The target is a collagenase NC10/endostatin domain-containing protein from Neognathae.

Target sequence: MGRGGQLSPDRPPCPSQRQTWVFRSKELMLRSGSSVPEGSLVYVQEGSNAFLRTPRGWSRLLVPCWEWGREGATMWLAPPNCSSALRLVALNVPLSGDMSGIRGADLQCYRQSQEARLYGTFRAFLSAPSQDLASIVKRTDRTLPIVNLKGQLLARSWSSLLQSQAGAAPRSPIYTFNGRNVLTDALWPRRLAWHGSTPRGGHAQRRDCQGWRSSGPGGGLAAPLGQGRLLAGRRHNCSEALVVLCVEVAFPYRHMW

Starting nanobody, numbered sequentially along the chain like the target: QVQLQESGGGLVQPGGSLRLSCAASGFTSSILAMRWYRQAPGEEREFVAFIATNSGSTNYADSVKGRFTISRDNGKNTLYLQMNSLKPEDTAVYFCVADFNSGSESWGQGTQVTVSS

The two are predicted to dock like this:
Amino acid sequence: MGRGGQLSPDRPPCPSQRQTWVFRSKELMLRSGSSVPEGSLVYVQEGSNAFLRTPRGWSRLLVPCWEWGREGATMWLAPPNCSSALRLVALNVPLSGDMSGIRGADLQCYRQSQEARLYGTFRAFLSAPSQDLASIVKRTDRTLPIVNLKGQLLARSWSSLLQSQAGAAPRSPIYTFNGRNVLTDALWPRRLAWHGSTPRGGHAQRRDCQGWRSSGPGGGLAAPLGQGRLLAGRRHNCSEALVVLCVEVAFPYRHMW
Amino acid sequence: QVQLQESGGGLVQPGGSLRLSCAASGFTSSILAMRWYRQAPGEEREFVAFIATNSGSTNYADSVKGRFTISRDNGKNTLYLQMNSLKPEDTAVYFCVADFNSGSESWGQGTQVTVSS
Repeated sequence: MGRGGQLSPDRPPCPSQRQTWVFRSKELMLRSGSSVPEGSLVYVQEGSNAFLRTPRGWSRLLVPCWEWGREGATMWLAPPNCSSALRLVALNVPLSGDMSGIRGADLQCYRQSQEARLYGTFRAFLSAPSQDLASIVKRTDRTLPIVNLKGQLLARSWSSLLQSQAGAAPRSPIYTFNGRNVLTDALWPRRLAWHGSTPRGGHAQRRDCQGWRSSGPGGGLAAPLGQGRLLAGRRHNCSEALVVLCVEVAFPYRHMW
Repeated sequence: QVQLQESGGGLVQPGGSLRLSCAASGFTSSILAMRWYRQAPGEEREFVAFIATNSGSTNYADSVKGRFTISRDNGKNTLYLQMNSLKPEDTAVYFCVADFNSGSESWGQGTQVTVSS
């Protein structure tokens, strides 16, 4: 009975002024190709742009599409003309330098993104011996804009984020996964973010809290948010609990047939 | 109806010690972190200390490092602030704050700490 409202002929669907077209992925969805625009379901053809809403939720594909509203009244099967963006989000609480390594930090980015019902993959904005921060975003995605959770621009590209003063007194907030503004919220009185990186986004030797596994007296590089360049800053004691950022890594969609 | 009840404040001589407690109840969202703030008359509220509930990570204001210790009971929702080597500058109303997974926060009513000879 999941479509009972649509099977109720005495009640019109949502106001007929608002029409959506329905596109189905391969097997289960092709039967509705004859549907007239009365559904609120968005169809995307081609494997990577199937974006289905079901009564339980949706089947997500690997296409970040934030420009659906830009196409206006129709959402046709097309090459991905959705402009993708990468979201930059903070963890819900500050953390010391002991995050159980990059894997532990990535796990927190993942878990908090799932709790926030975000469908992207988020990775920690950190360098360590096993990983340069500059490399966590694929080369083909490095021209995508960087936005906060409300879609407000933080940087024009990945490279611009790493090189510019994107965190300098920005007009746009940086939000946590649970919606707090780290630039103004008292939970982060120092507004410092860990990174452990050189200015070019490589690993800064011995300035990464022992690969993010120590809250002891060693050091880690962190930078003030809202001032200066995001990968600037100086050593901070790894016992300090500071902002940890997560960045969405997008899977670009290339082949359209 | 979240309730945060502070206790343990009072009058103490310089160099003395106090232990503040804060009991949290009535919440439906999980607690991610707890904090202590203080406010002296005529001043804005000042961060004092922070503790993350899961990791136990702590953070302190520079003015209290080495003298104050924040802690909590495992399995209980009680926050503590051990204040040693108290100074007249520590005189303030001390507030307990809980930060919830929902992104909201709740504040206690505060407990007075007075350090004077």

All structures and binding changes here are computed predictions, not measurements.

The first mutant, S55F with D99R, is predicted to strengthen binding. In CDR2, S55 has no steady contact, whereas F55 lies against target L95, M99 and Q108, plausibly burying hydrophobic surface. In CDR3, R99 trades the salt bridge to target R180 for one to D185, bringing its positive charge near R180. Binder E105 also loses its bridge to R180. Neither substitution is isolated, and the pair becomes the parent.

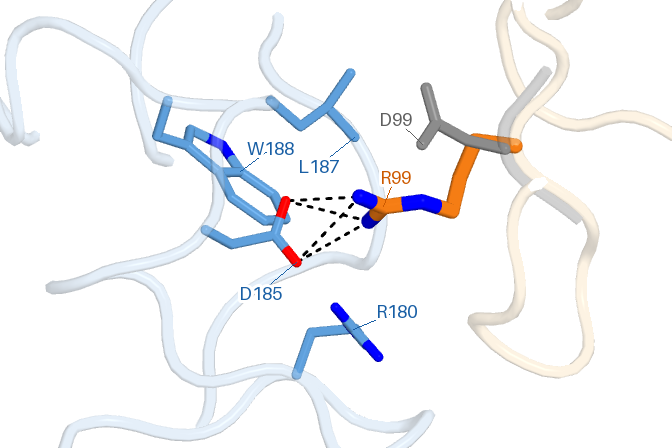
D99R near target R180, D185, L187 and W188, with the old side chain gray, the new one orange and target residues blue. These views use one predicted model apiece and draw its polar contacts as dashes; a bond that most other predictions lack is treated as absent in the text.

S102T leaves predicted binding about the same. Either side chain at this CDR3 position only grazes target N178, so the extra methyl has little to act on. The parent stays.

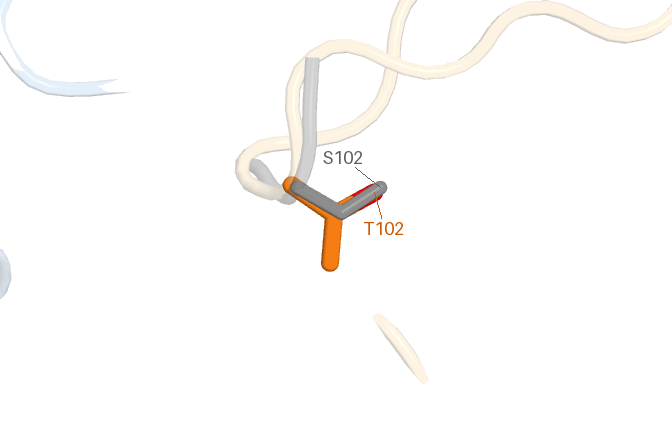
S102T, with no target residue near enough to draw.

R35Y with S57L is expected to be a much weaker binder and is dropped. In CDR1, Y35 still touches target L187 but lacks the arginine's hydrogen bond to the A186 backbone. In CDR2, L57 meets target L95 but has no hydroxyl to bond with the S96 backbone, and F55 loses contact with target M99. New CDR3 contacts with R180 apparently do not compensate.

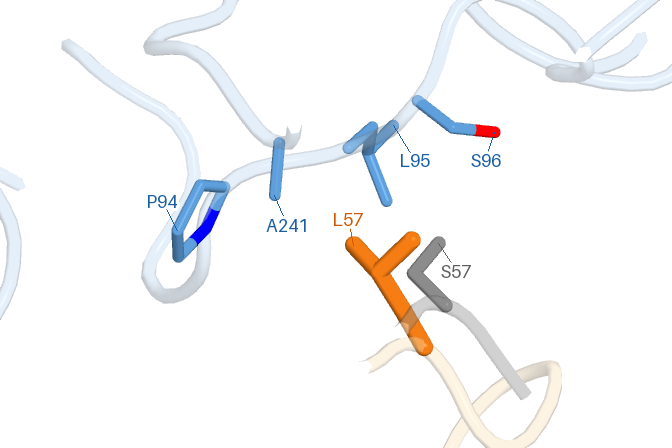
S57L beside target P94, L95, S96 and A241.

L32M plus S102T is a poorer predicted binder than the parent. Since S102T alone changes little, suspicion falls on M32 in CDR1. It touches target N92 and V93 just as leucine does, so the contacts do not explain the loss.

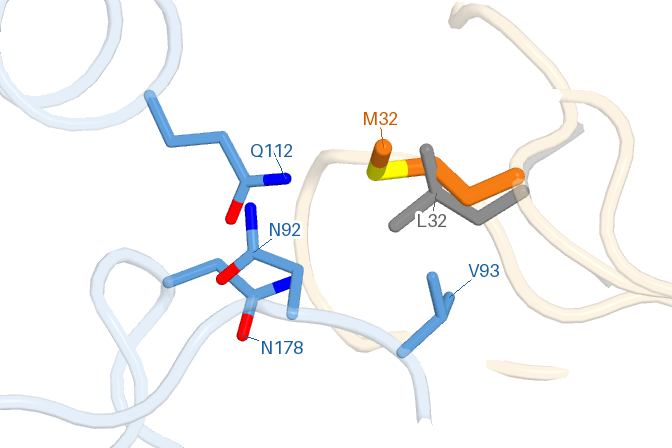
L32M with target N92, V93, Q112 and N178.

N54I is predicted to strengthen binding and is carried forward. The CDR2 asparagine has no lasting contact, but isoleucine settles against target V93, L95 and Q108. Nearby, F55 gains contact with target G104, and S57 adds a hydrogen bond to target S96. The likely explanation is that a branched hydrocarbon suits the exposed valine and leucine, extending the patch that F55 covers.

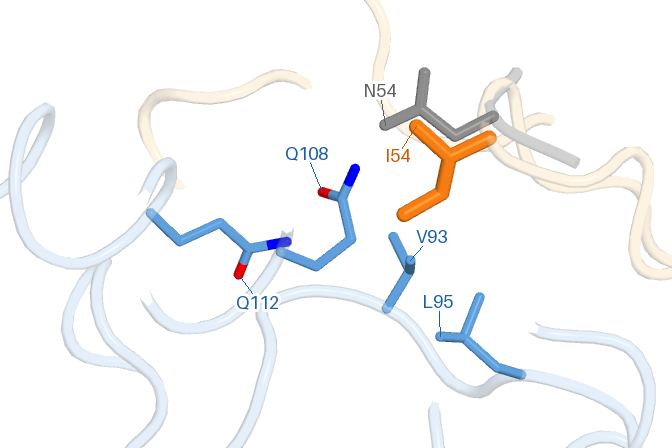
N54I among target V93, L95, Q108 and Q112.

Combining I54S with S102Y is predicted to weaken binding sharply, so I54 stays. The small, polar serine loses target V93 and only brushes L95 and Q108, while Y102 hardly reaches target R180. CDR3 gains hydrogen bonds to N178 and R180, but these probably cannot replace the lost packing. The tyrosine may also share the blame.

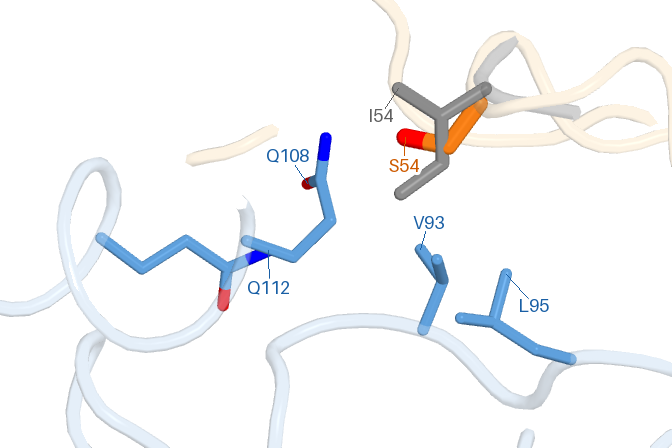
I54S with target V93, L95, Q108 and Q112.

F100T with G103S, both in CDR3, is expected to bind about as well as the parent and is not kept. Position 100 scarcely meets target N178 either way. S103 hydrogen-bonds to N178 and rests against target R180, both of which glycine only skims, but R35 loses its bond to target A186. Gains and losses may cancel.

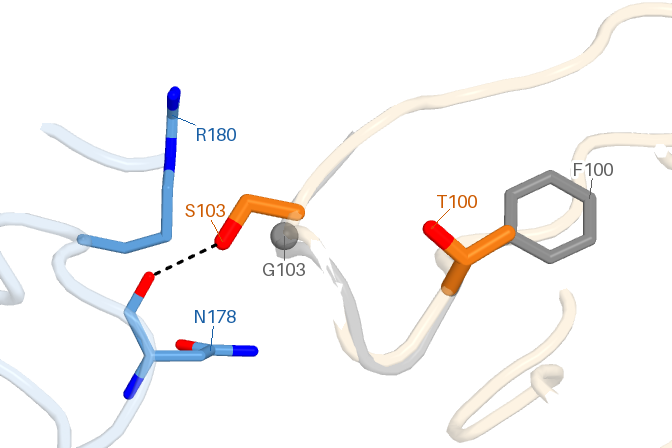
G103S and F100T near target N178 and R180.

S57Y with F100L is a far poorer predicted binder and is discarded. It yields no reliable pose, so its contacts cannot be read. In the parent, S57 nestles against target L95 and S96 and hydrogen-bonds to the latter, whereas F100 is peripheral. A tyrosine too bulky for the serine's niche is the likelier cause, though that is an inference.

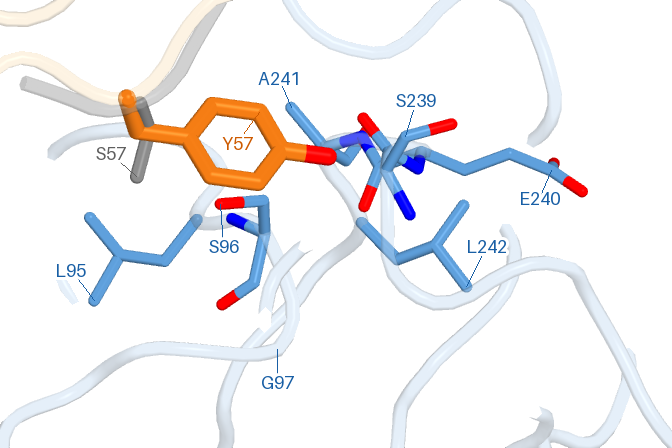
S57Y laid onto the parent's pose, with target L95, S96, G97, S239, E240 and A241.

I54Q with F55M is expected to be a weaker binder, and the parent stands. Polar Q54 gives up target V93 and L95 and barely reaches Q108. M55 keeps target L95 and M99 but loses G104 and Q108, and S57 loses a hydrogen bond to S96. These flexible side chains seem to cover the patch less well than isoleucine and an aromatic ring.

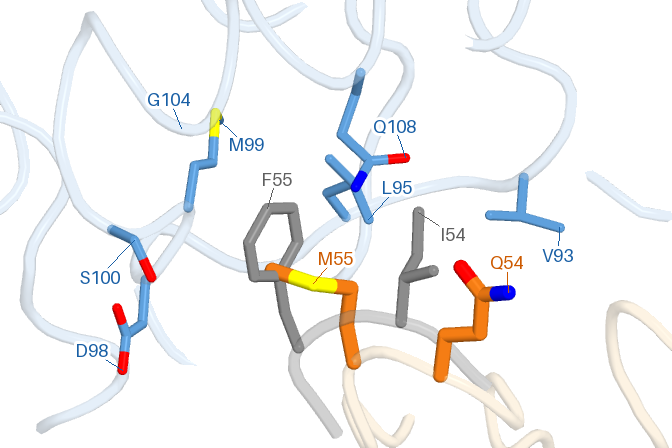
F55M and I54Q with target V93, L95, D98, M99, S100, G104 and Q108.

R35L with F50L is predicted to weaken binding greatly and is also dropped. L35 retains target L187 but cannot hydrogen-bond to the A186 backbone. In CDR2, F50 spans target P94, L187 and A241, and the smaller leucine no longer reaches A241. S57 again loses a bond to S96. Either substitution could be responsible.

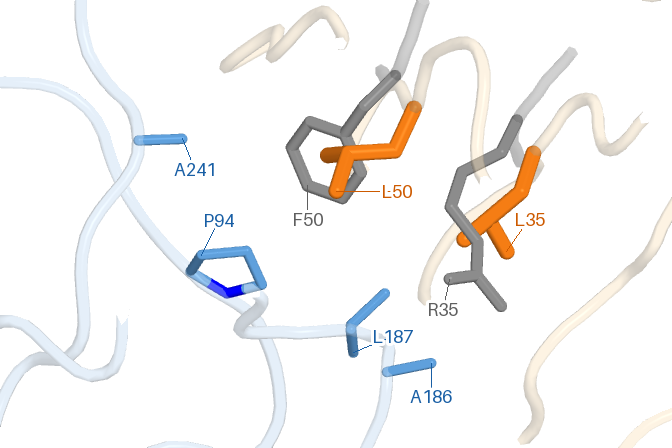
F50L and R35L beside target P94, A186, L187 and A241.

R99D with N101Q is a better predicted binder and becomes the parent. Restoring D99 gives up the salt bridge to target D185 but recovers the one to R180, and E105 bridges to R180 again too. Q101 keeps the asparagine's backbone hydrogen bond to target N178. The gain comes even though R35 loses its A186 bond and sits near the like charge of R180. Charge pairing with R180 is a plausible reason, which would suggest that F55 drove the first mutant's gain, but Q101 may contribute.

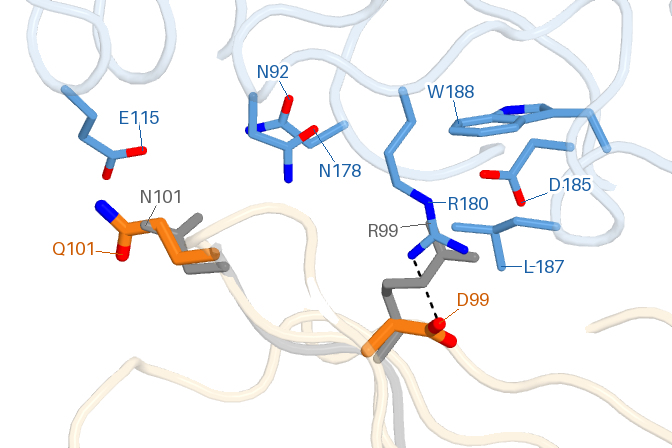
R99D and N101Q with target N92, E115, N178, R180, D185, L187 and W188.

L32K with G103V is expected to be a far weaker binder, with no trustworthy pose, and is set aside. Lysine puts a charge where leucine lies against target N92 and V93, and a branched valine may restrict the CDR3 backbone near target N178 and R180. Both explanations are conjecture.

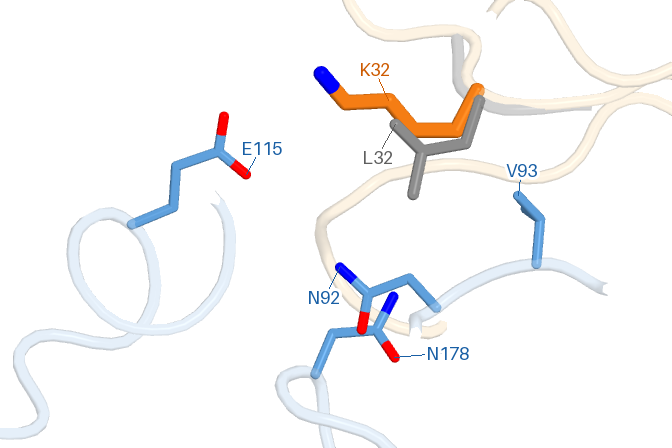
L32K near target N92, V93, E115 and N178.

I54V with G103F is a much poorer predicted binder, leaving the parent in place. Valine, just one carbon shorter, keeps target Q108 but loses V93 and L95. F103 finds target A116, F177 and N178, yet F50 loses A241, D99 loses L187 and Q101 loses its bond to N178. The ring may gain its contacts by displacing the rest of the interface.

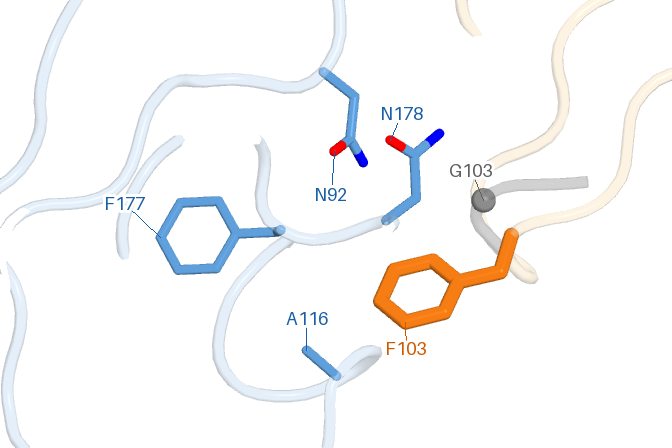
G103F with target N92, A116, F177 and N178, the old binder laid onto the new pose.

E105D makes little difference to predicted binding and is not adopted. The shorter CDR3 acid loses the salt bridge to target R180, but it also no longer sits near the like charge of D185. F55 loses contact with target G104. This bridge seems dispensable, perhaps because D99 still pairs with R180.

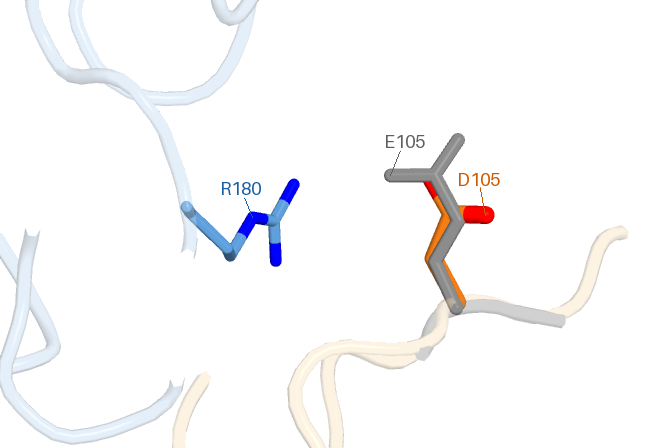
E105D next to target R180.

F55G with S104G is predicted to weaken binding severely, and the nanobody adopts a different pose. Without its ring, position 55 leaves target L95, M99, G104 and Q108 and merely brushes S215 and S239. Binder position 104 in CDR3 moves from grazing target R180 to grazing E115. Losing F55 as an anchor is the likelier cause, although added glycines could also loosen the loops.

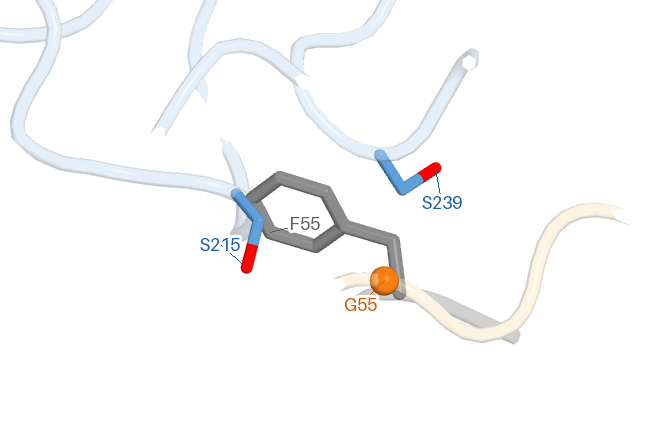
F55G with target S215 and S239, the old binder laid onto the new pose.

The best design is therefore the parent carrying N54I, S55F and N101Q, with D99 restored. It is a far better predicted binder than the start, and its interface is modelled with confidence.

Final sequence: QVQLQESGGGLVQPGGSLRLSCAASGFTSSILAMRWYRQAPGEEREFVAFIATIFGSTNYADSVKGRFTISRDNGKNTLYLQMNSLKPEDTAVYFCVADFQSGSESWGQGTQVTVSS

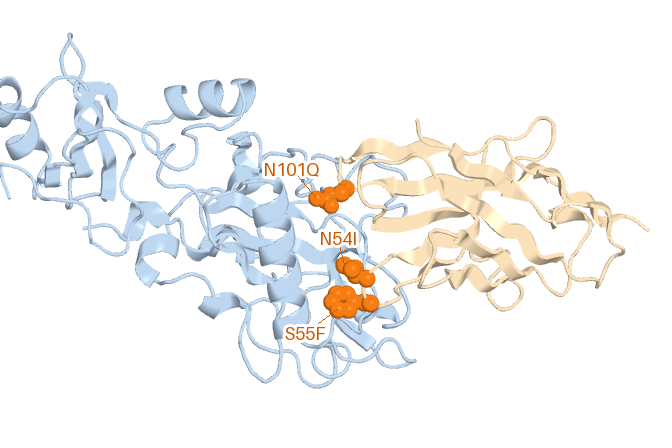
The final complex, with the target pale blue, the binder pale orange and side chains that differ from the start as orange spheres.

For this target, the predictions favor hydrophobic coverage from CDR2: isoleucine at binder position 54 against target V93, L95 and Q108, an aromatic ring at 55 against L95, M99, G104 and Q108, and F50 across P94, L187 and A241. Around that core, they favor leucine at 32, arginine at 35 beside target L187, and a small hydrogen-bonding serine at 57 for target S96. Binder N59 holds the target A241 backbone but is never varied. In CDR3, they favor an acid at 99 facing target R180, together with Q101, whose backbone bonds to N178. Binder positions 100, 102 and 105 tolerate some change.

The predictions disfavor smaller or polar residues at 54 and 55, bulk at 57 or 103, and replacing L32, R35 or F50. Most of those warnings come from paired substitutions, so they are less certain for any one position.